The target is chorismate mutase from Enterobacterales, and the binder is a nanobody, a single small antibody domain. The site poses a mixed chemical problem. Its helices offer a greasy surface, with Phe59, Val88, Trp90, Ile92, Met96 and Trp99, but charges surround it: Arg56, Arg58 and Lys48 on one side, Glu52, Glu95 and Asp86 close by. A good binder has to bury oily side chains against the first group while matching charges with the second.

Every structure and every binding effect described here is a computer prediction, not a measurement, and may be mistaken.

Target sequence: MTSQQSIAPSQCANMEAIRNEIDAIDRQVIRLLARRFDYVKAAAPFKKNPDEVQARERFTSMLAQRRDWATDYGLDAEMIEKLYRDLVGWFIAQEMAHWSGQNAERA

Starting binder sequence: QVQLQESGGGVVGPGGSLRLACAFSGRIDFFIVFAWFRQTPGEERDFVAAILRNSDFKSYGDFVEGRFTITRDNAKNTVNLQMNFLKPEDTADYYCAAIEGGTGPDAKFYWGQGTQVTVSS

The two are predicted to dock like this:
Amino acid sequence: MTSQQSIAPSQCANMEAIRNEIDAIDRQVIRLLARRFDYVKAAAPFKKNPDEVQARERFTSMLAQRRDWATDYGLDAEMIEKLYRDLVGWFIAQEMAHWSGQNAERA
Amino acid sequence: QVQLQESGGGVVGPGGSLRLACAFSGRIDFFIVFAWFRQTPGEERDFVAAILRNSDFKSYGDFVEGRFTITRDNAKNTVNLQMNFLKPEDTADYYCAAIEGGTGPDAKFYWGQGTQVTVSS
């Protein structure tokens, strides 16, 4: 049984404490990305291959929202937008083994 | 409107090589992934390879076993598939795809017309 509490940035006494907190954060980030991917995979039965206009509007709106969130947290909006473009592309590429028959619209 | 056109298919003996090309035209600024799939008659399309538009991350289907390489040229709006050590099992129609992402699950696929690859024994 282990109880771990994060140490506030201003309360870290040395670089080892800083590295430990960053490592813990990064492990949580990776876990959340894996969970996000689980939902991307779960979407397969509901996919309808939207028309070009709807897909473009949803993608643009999603990225705009991520930019707004980045600004709210004091992060660079363009950096966060690029991160989400790559993330979405990565998840699509990783899911492609699951794109048999049901997702192939022009065959 | 978006159009994809494959080329480079043909007939080759076992162990041979072919290079497929896909050219994109129209509004392509929203593409985030390019891919190749293949299909034999009466079967579902199989994933062959994918590459991200803006990074060198690549993914391959298990059956590729290091024999195929996907590359892209964003300046020419093309994606290529170099196929080496071809086997009769690689005989199929090969389709390029370009993907416009939504929130991931809402991704839109754009397909080419296909190019036939035949590996005769």

Residues are numbered sequentially along each chain, so antibody numbering schemes do not apply. The starting nanobody is the first baseline. In its modelled pose, the binder's Ile32, Val33, Leu52, Phe57, Ile99 and Phe109 cover the greasy surface, while its Glu100 and Asp106 form salt bridges with the target's Arg56 and Arg58.

## Variant 1: V33F

What V33F does to predicted binding is weaken it, by a large margin. In the baseline, the binder's Val33 sits in the first loop, CDR1, against the target's Gly89 and Ile92. The model finds no trustworthy placement for Phe33, so its contacts are unknown. Phenylalanine is much larger than valine, and this spot may lack room for it. The baseline is unchanged.

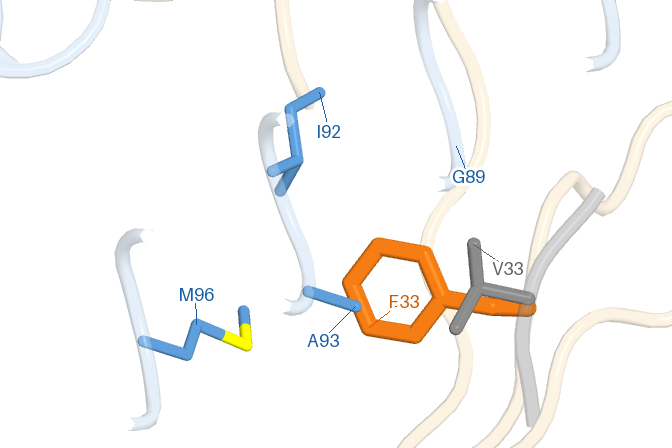
V33F in close-up, with the old side chain in gray, the new one in orange, and the target's Gly89, Ile92, Ala93 and Met96 in blue. Each close-up shows one of several predicted models, with close polar atoms joined by dashes; the text goes by what most predictions agree on, which may be fewer bonds.

## Variant 2: A50I

It is A50I whose consequences for binding are reported here: predicted binding holds about level. The binder's Ala50, in CDR2, only grazes the target's Ala93 and Met96. Ile50 rests against both, and against Ile92. Elsewhere, though, the binder's Val33 and Ile99 lose contact with Ile92, and its Ala35 loses Met96. The new greasy contact probably just pays for those losses. The baseline stays.

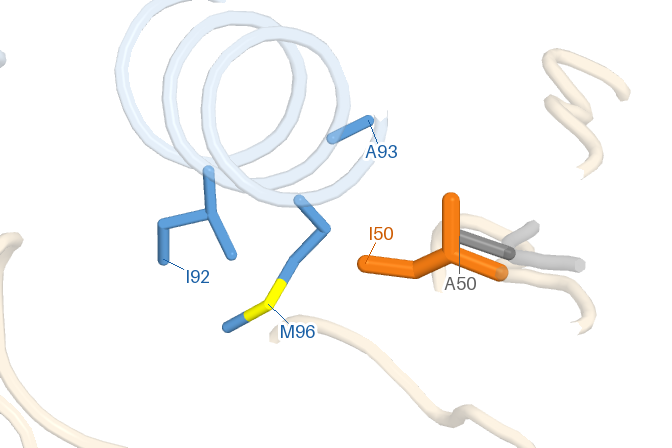
A50I beside the target's Ile92, Ala93 and Met96.

## Variant 3: I32L, N54D and I99F

For I32L, N54D and I99F together, predicted binding to the target is lower. In the baseline, the binder's Ile32 touches the target's Phe59, Val88 and Ile92, its Ile99 touches Ile92 and Met96, and its Asn54 lies near Asp86. The variant has no reliable pose. Asp54 may put a negative charge near the target's negative Asp86, but with three mutations at once the blame cannot be assigned. The baseline stays.

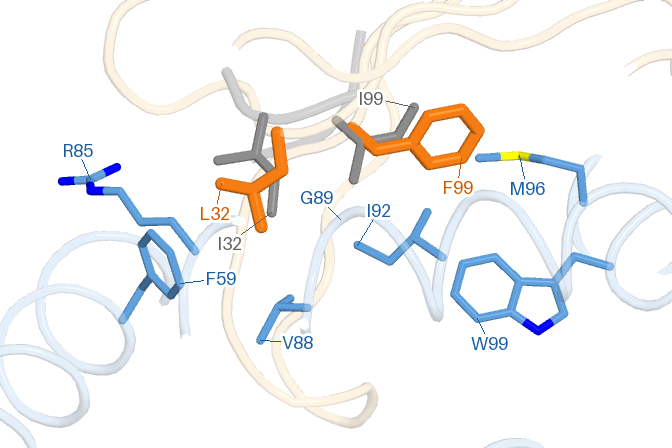
I32L and I99F near the target's Phe59, Arg85, Val88, Gly89, Ile92, Met96 and Trp99.

## Variant 4: E100R

There is reason to expect that E100R makes binding to the target weaker. The binder's Glu100, in CDR3, forms a salt bridge with the target's Arg56 and a hydrogen bond to its backbone. No dependable pose emerges for Arg100. The likely reason is charge: the mutation swaps an attraction to Arg56 for a repulsion. The baseline does not change.

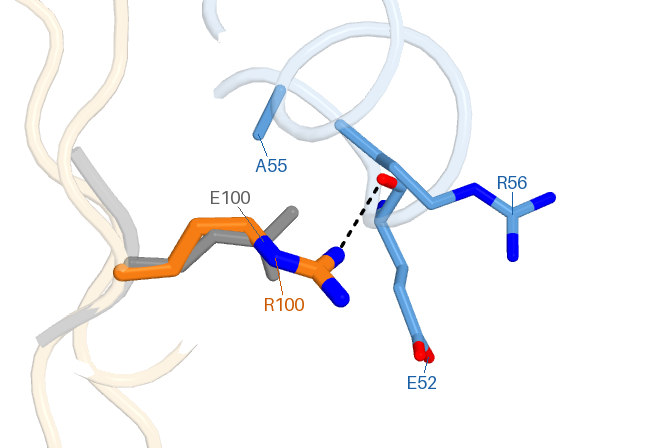
E100R beside the target's Glu52, Ala55 and Arg56.

## Variant 5: I99M

What I99M does to predicted binding is weaken it. The binder's Ile99, in CDR3, lies against the target's Ile92 and Met96. Methionine is also nonpolar, so a loss of greasy character does not explain the result. With no confident placement for Met99, the contacts leave the cause open. The baseline stays.

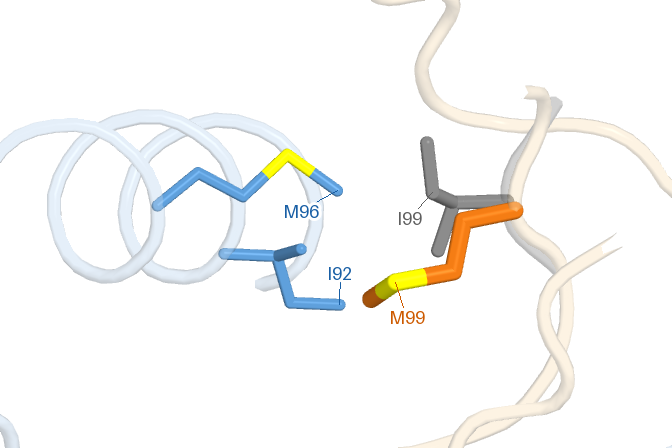
I99M beside the target's Ile92 and Met96.

## Variant 6: L52F

With L52F, predicted binding worsens. The binder's Leu52, in CDR2, touches the target's Gly89 and Trp90. The model cannot place Phe52 with confidence. Since phenylalanine is nonpolar too, its larger, rigid ring is the likelier problem. The baseline stays.

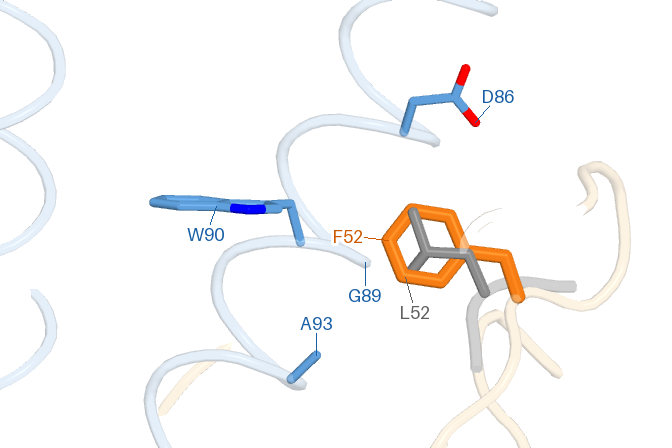
L52F near the target's Asp86, Gly89, Trp90 and Ala93.

## Variant 7: F57P, G102L and F109L

For F57P, G102L and F109L together, predicted binding is lower. In the baseline, the binder's Phe57 meets the target's Trp90 and Gln94, its Phe109 meets Met96 and Trp99, and its Gly102 just reaches Ala55, Phe59, Met62 and Val88. The new pose is too uncertain to read. Two aromatic rings that face tryptophans are gone, which may contribute, though no single mutation can be blamed. The baseline remains in place.

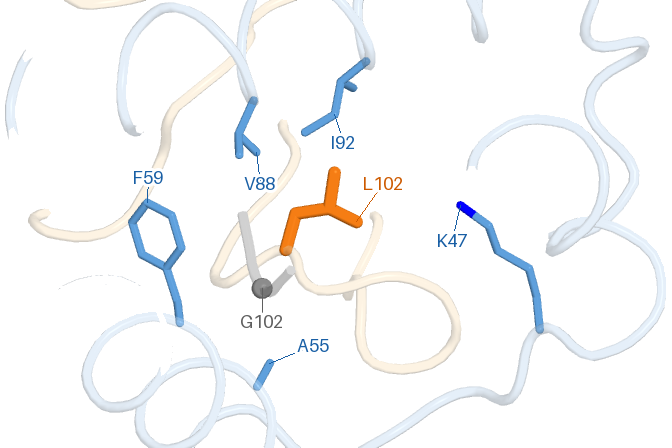
G102L near the target's Lys47, Ala55, Phe59, Val88 and Ile92.

## Variant 8: F57Y, P105A and K108D

There is reason to expect that F57Y, P105A and K108D together make binding to the target stronger. The binder's Tyr57 keeps the contacts of Phe57 with the target's Trp90 and Gln94, adds Ala93, and gains a hydrogen bond to Gln94. Ala105 keeps Val40 but gives up Pro105's contact with Ala43. At 108, a lysine side chain bonded to the backbone of Pro50 becomes an aspartate bonded to that of Ala55. The binder's Thr103 also gains a backbone hydrogen bond to Arg36, while Ile99 loses Met96. Tyrosine's added polar group may help, but the three effects are not separated. This variant becomes the baseline.

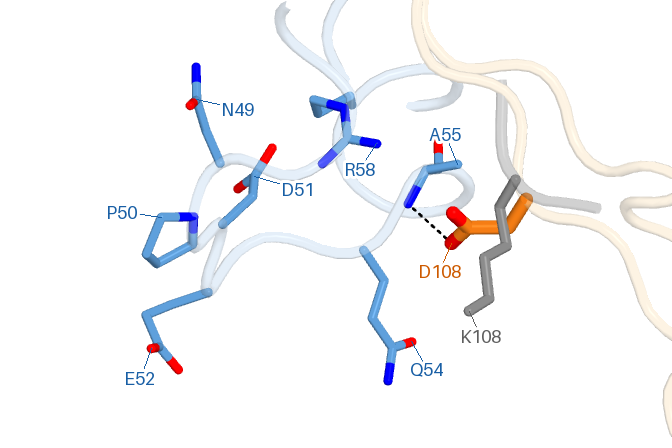
K108D near the target's Asn49, Pro50, Asp51, Glu52, Gln54, Ala55 and Arg58.

## Variant 9: A35V, D106Y and A107V

What A35V, D106Y and A107V do together to predicted binding is weaken it greatly. In the baseline, the binder's Ala35 touches the target's Met96, its Ala107 touches Ile92, and its Asp106 forms a salt bridge with Arg58. No pose can be trusted for the variant. Tyr106 has no negative charge to offer Arg58, a plausible part of the loss, but the mutations came together. The baseline stays.

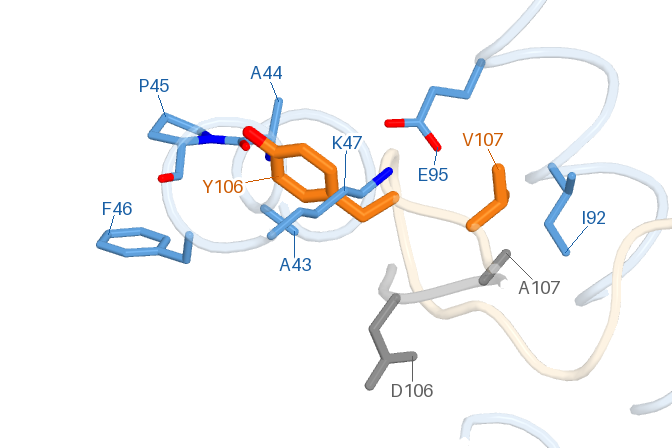
D106Y and A107V, laid onto the earlier design's pose, near the target's Ala43, Ala44, Pro45, Phe46, Lys47, Ile92 and Glu95.

## Variant 10: F30G

With F30G, predicted binding holds about level. The binder's Phe30, in CDR1, lies against the target's Arg56, and Gly30 hardly reaches it. Meanwhile the binder's Gly102 gains a backbone-to-backbone hydrogen bond with Ala55. Either the ring contributes little or the new bond makes up for it. The baseline is kept.

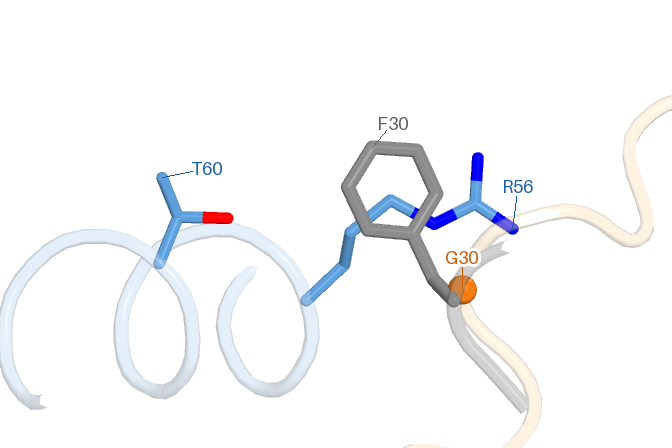
F30G beside the target's Arg56 and Thr60.

## Variant 11: G104L

For G104L, predicted binding to the target is higher. The binder's Gly104, in CDR3, has no side chain to fill the space near the target's Ile92 and Glu95. Leu104 contacts both, along with Met96 and Trp99. The whole pose shifts: the binder's Ile32 trades Ile92 for Arg85, Phe37 trades Met96 for Trp99, and Val33 takes up the Met96 contact that Ala35 loses. A greasy side chain facing a greasy patch is the likely gain. This variant becomes the baseline.

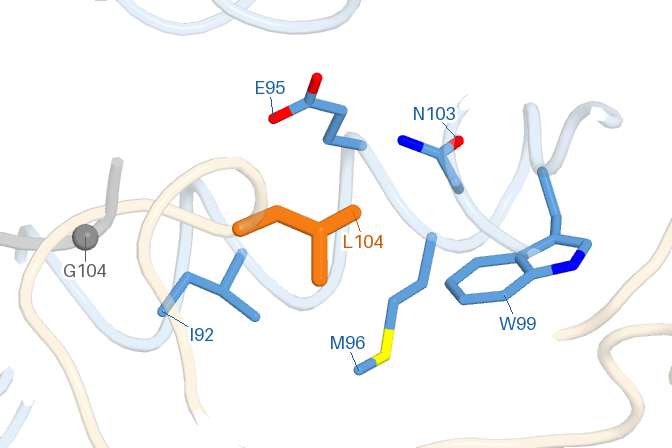
G104L, with the old binder laid onto the new pose, near the target's Ile92, Glu95, Met96, Trp99 and Asn103.

## Variant 12: L104A

There is reason to expect that L104A makes binding to the target weaker. The binder's Ala104 still touches the target's Glu95 and Trp99, and its backbone gains a hydrogen bond to Glu95, but Ile92 and Met96 are lost. Ala105 also gains a backbone-to-backbone bond with Lys48. These polar gains apparently do not replace the greasy surface that leucine buries. The baseline keeps Leu104.

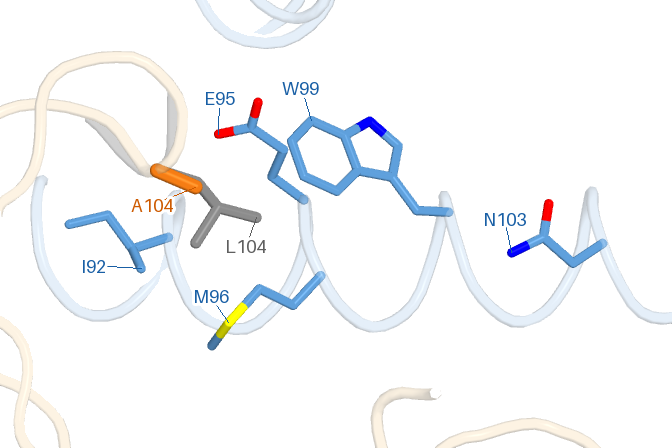
L104A near the target's Ile92, Glu95, Met96, Trp99 and Asn103.

## Variant 13: L52F, Y57E and L104W

What L52F, Y57E and L104W do together to predicted binding is weaken it greatly. In the baseline, the binder's Leu52 touches the target's Gly89 and Trp90, Tyr57 touches Trp90, Ala93 and Gln94, and Leu104 fills its greasy patch. The new pose is unreliable. L52F already looked harmful alone on an earlier baseline, and Glu57 swaps an aromatic ring for a charge, but the shares remain unknown. The baseline stays.

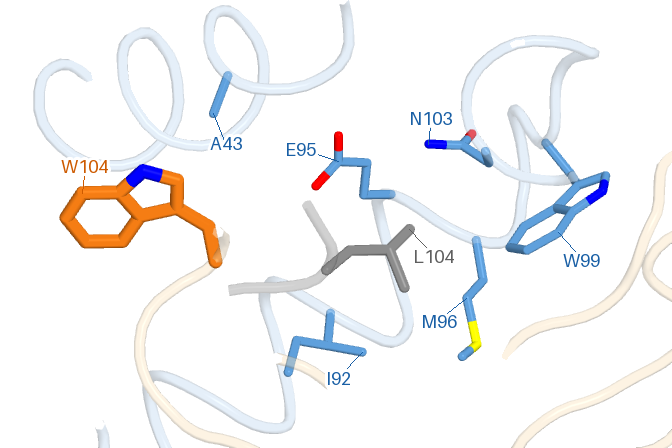
L104W, laid onto the earlier design's pose, near the target's Ala43, Ile92, Glu95, Met96, Trp99 and Asn103.

## Variant 14: A50L, G102L and A107Q

With A50L, G102L and A107Q together, predicted binding worsens greatly. In the baseline, the binder's Ala50 and Gly102 make only marginal contact with the target, and Ala107 gives a backbone hydrogen bond to Lys48. No pose is convincing for the variant. All three side chains grow, so crowding is possible, but no one mutation can be singled out. The baseline stays.

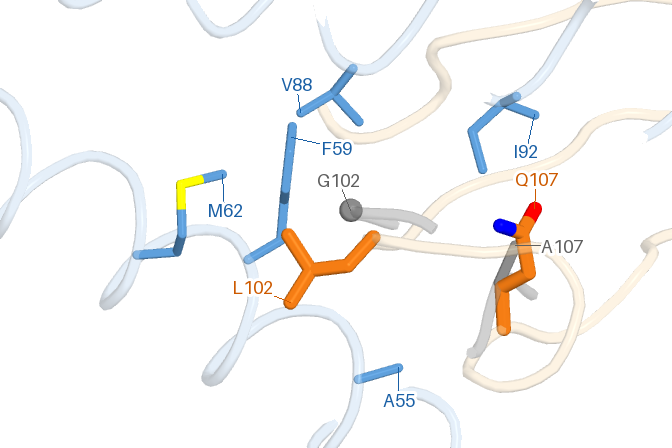
G102L and A107Q near the target's Ala55, Phe59, Met62, Val88 and Ile92.

## Variant 15: Y57R, I99F and L104Y

For Y57R, I99F and L104Y together, predicted binding to the target is much lower. In the baseline, the binder's Tyr57 lies on the target's Trp90, Ile99 on Met96, and Leu104 on Ile92, Glu95, Met96 and Trp99. The model offers no firm replacement pose. Arg57 gives up an aromatic ring and Tyr104 brings a polar group to a greasy patch; either could hurt. The baseline stays.

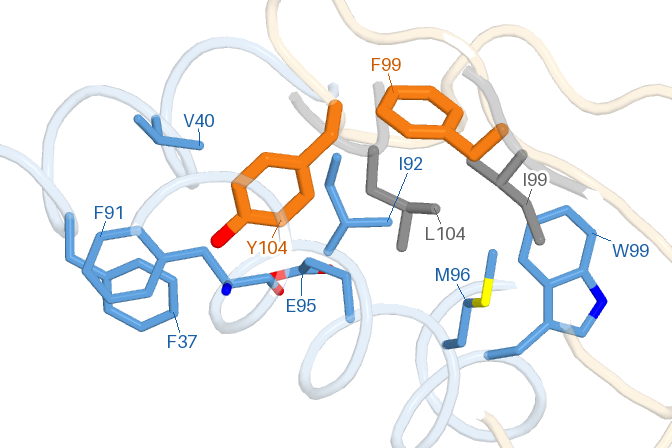
L104Y and I99F near the target's Phe37, Val40, Phe91, Ile92, Glu95, Met96 and Trp99.

## Variant 16: G102P

There is reason to expect that G102P makes binding to the target stronger. The binder's Gly102 only skims the target's Phe59, Val88 and Ile92, whereas Pro102 rests firmly on Arg58 and Phe59. The binder's Arg53 also no longer sits close to the like-charged Arg85. Proline probably helps by adding nonpolar surface beside Phe59. This variant becomes the baseline.

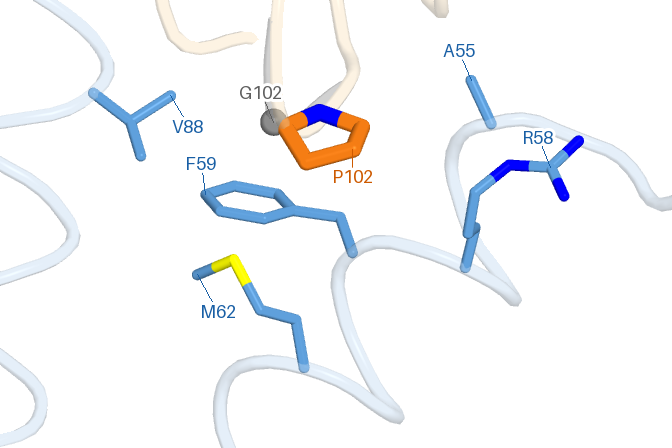
G102P near the target's Ala55, Arg58, Phe59, Met62 and Val88.

## Variant 17: F30L, I32V and F109Y

What F30L, I32V and F109Y do together to predicted binding is weaken it. The binder's Leu30 keeps the target's Arg56 and adds Phe59, and Val32 keeps Phe59 and adds Gly89. Tyr109, however, keeps Met96 but loses Trp99. Further away, the binder's Ser59 loses Ala93 and Tyr57 loses its packing on Gln94, though Ile99 gains Ile92. The lost contact with Trp99 may matter, but the mutations are not separated. The baseline stays.

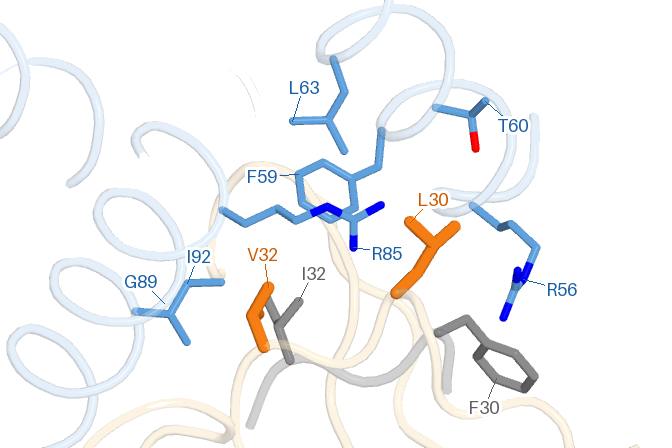
I32V and F30L near the target's Arg56, Phe59, Thr60, Leu63, Arg85, Gly89 and Ile92.

## Variant 18: F30L, D106E and D108K

With F30L, D106E and D108K together, predicted binding holds about level. The binder's Glu106 keeps the salt bridge with the target's Arg58. Lys108 gives up Asp108's salt bridge with Lys48 and its hydrogen bond to the backbone of Ala55, but touches Pro50, Asp51 and Ala55. Leu30 again reaches Arg56 and Phe59. Keeping the negative charge at 106 may be what limits the damage. The baseline stays.

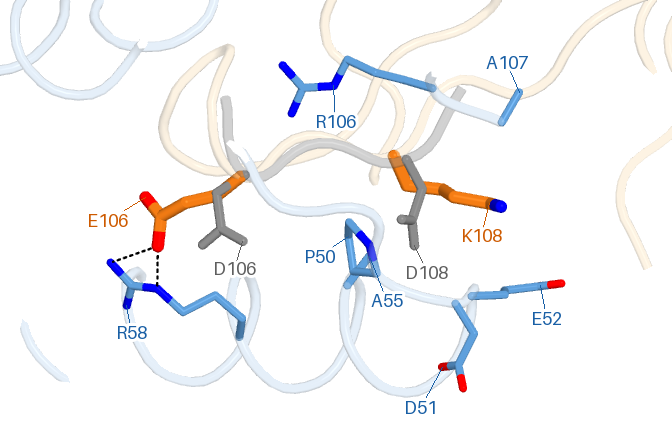
D108K and D106E near the target's Pro50, Asp51, Glu52, Ala55, Arg58, Arg106 and Ala107.

## Variant 19: D106K

For D106K, predicted binding to the target is lower. The binder's Asp106 forms a salt bridge with the target's Arg58, despite lying near the like-charged Glu52. Lys106 pairs with Glu52 instead and bonds to the backbone of Phe46, but it loses Arg58 and lies against Lys48, another positive residue. That new repulsion probably outweighs the new pairing. The baseline stays.

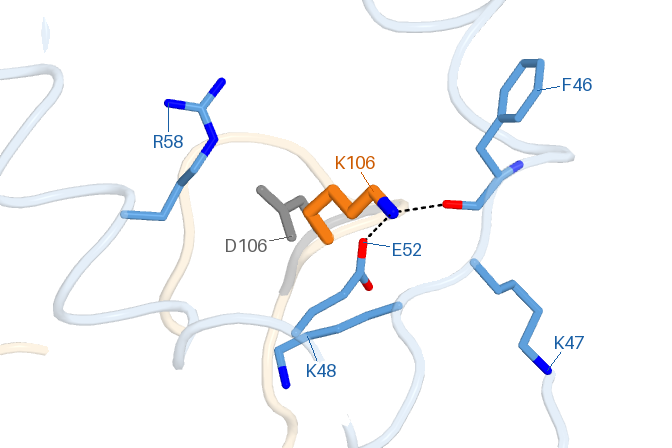
D106K near the target's Phe46, Lys47, Lys48, Glu52 and Arg58.

## What this target wants from a binder

The best design overall is the baseline set by G102P, which also carries F57Y, P105A, K108D and G104L. Its predicted binding is far stronger than the starting design's, and the model is moderately confident in its interface.

Final binder sequence: QVQLQESGGGVVGPGGSLRLACAFSGRIDFFIVFAWFRQTPGEERDFVAAILRNSDYKSYGDFVEGRFTITRDNAKNTVNLQMNFLKPEDTADYYCAAIEGPTLADADFYWGQGTQVTVSS

The predictions favor a greasy center. Position 104 has the clearest evidence: leucine beats both glycine and alanine against the target's Ile92, Met96 and Trp99. Proline at 102 suits Phe59 better than glycine does. Leucine at 52 and isoleucine at 99 are best left alone, as is valine at 33, where phenylalanine looks especially costly. Position 57 seems to want an aromatic ring against Trp90, ideally tyrosine, and 109 seems to want phenylalanine near Trp99, though both lessons rest on combined mutations.

Around that center, the predictions favor negative side chains facing the target's arginines: glutamate at 100 for Arg56, and aspartate at 106 for Arg58, with glutamate there apparently tolerated. Lysine or arginine at these two positions is best avoided. Positions 30 and 50 look more forgiving, and 108 may be too, so they are less likely places to find large gains.

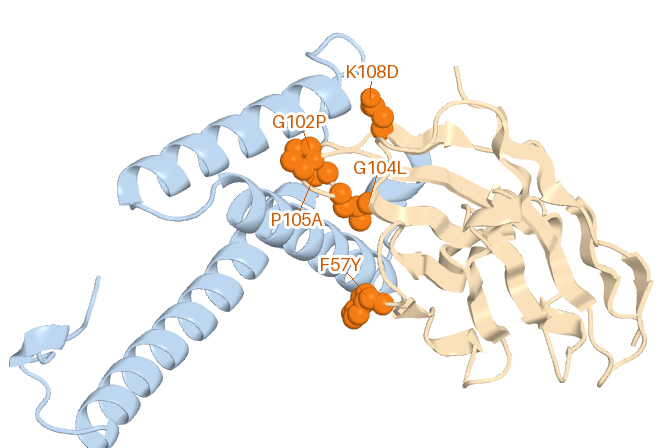
The whole final complex, with the target in pale blue, the binder in pale orange, and the side chains that differ from the start as orange spheres.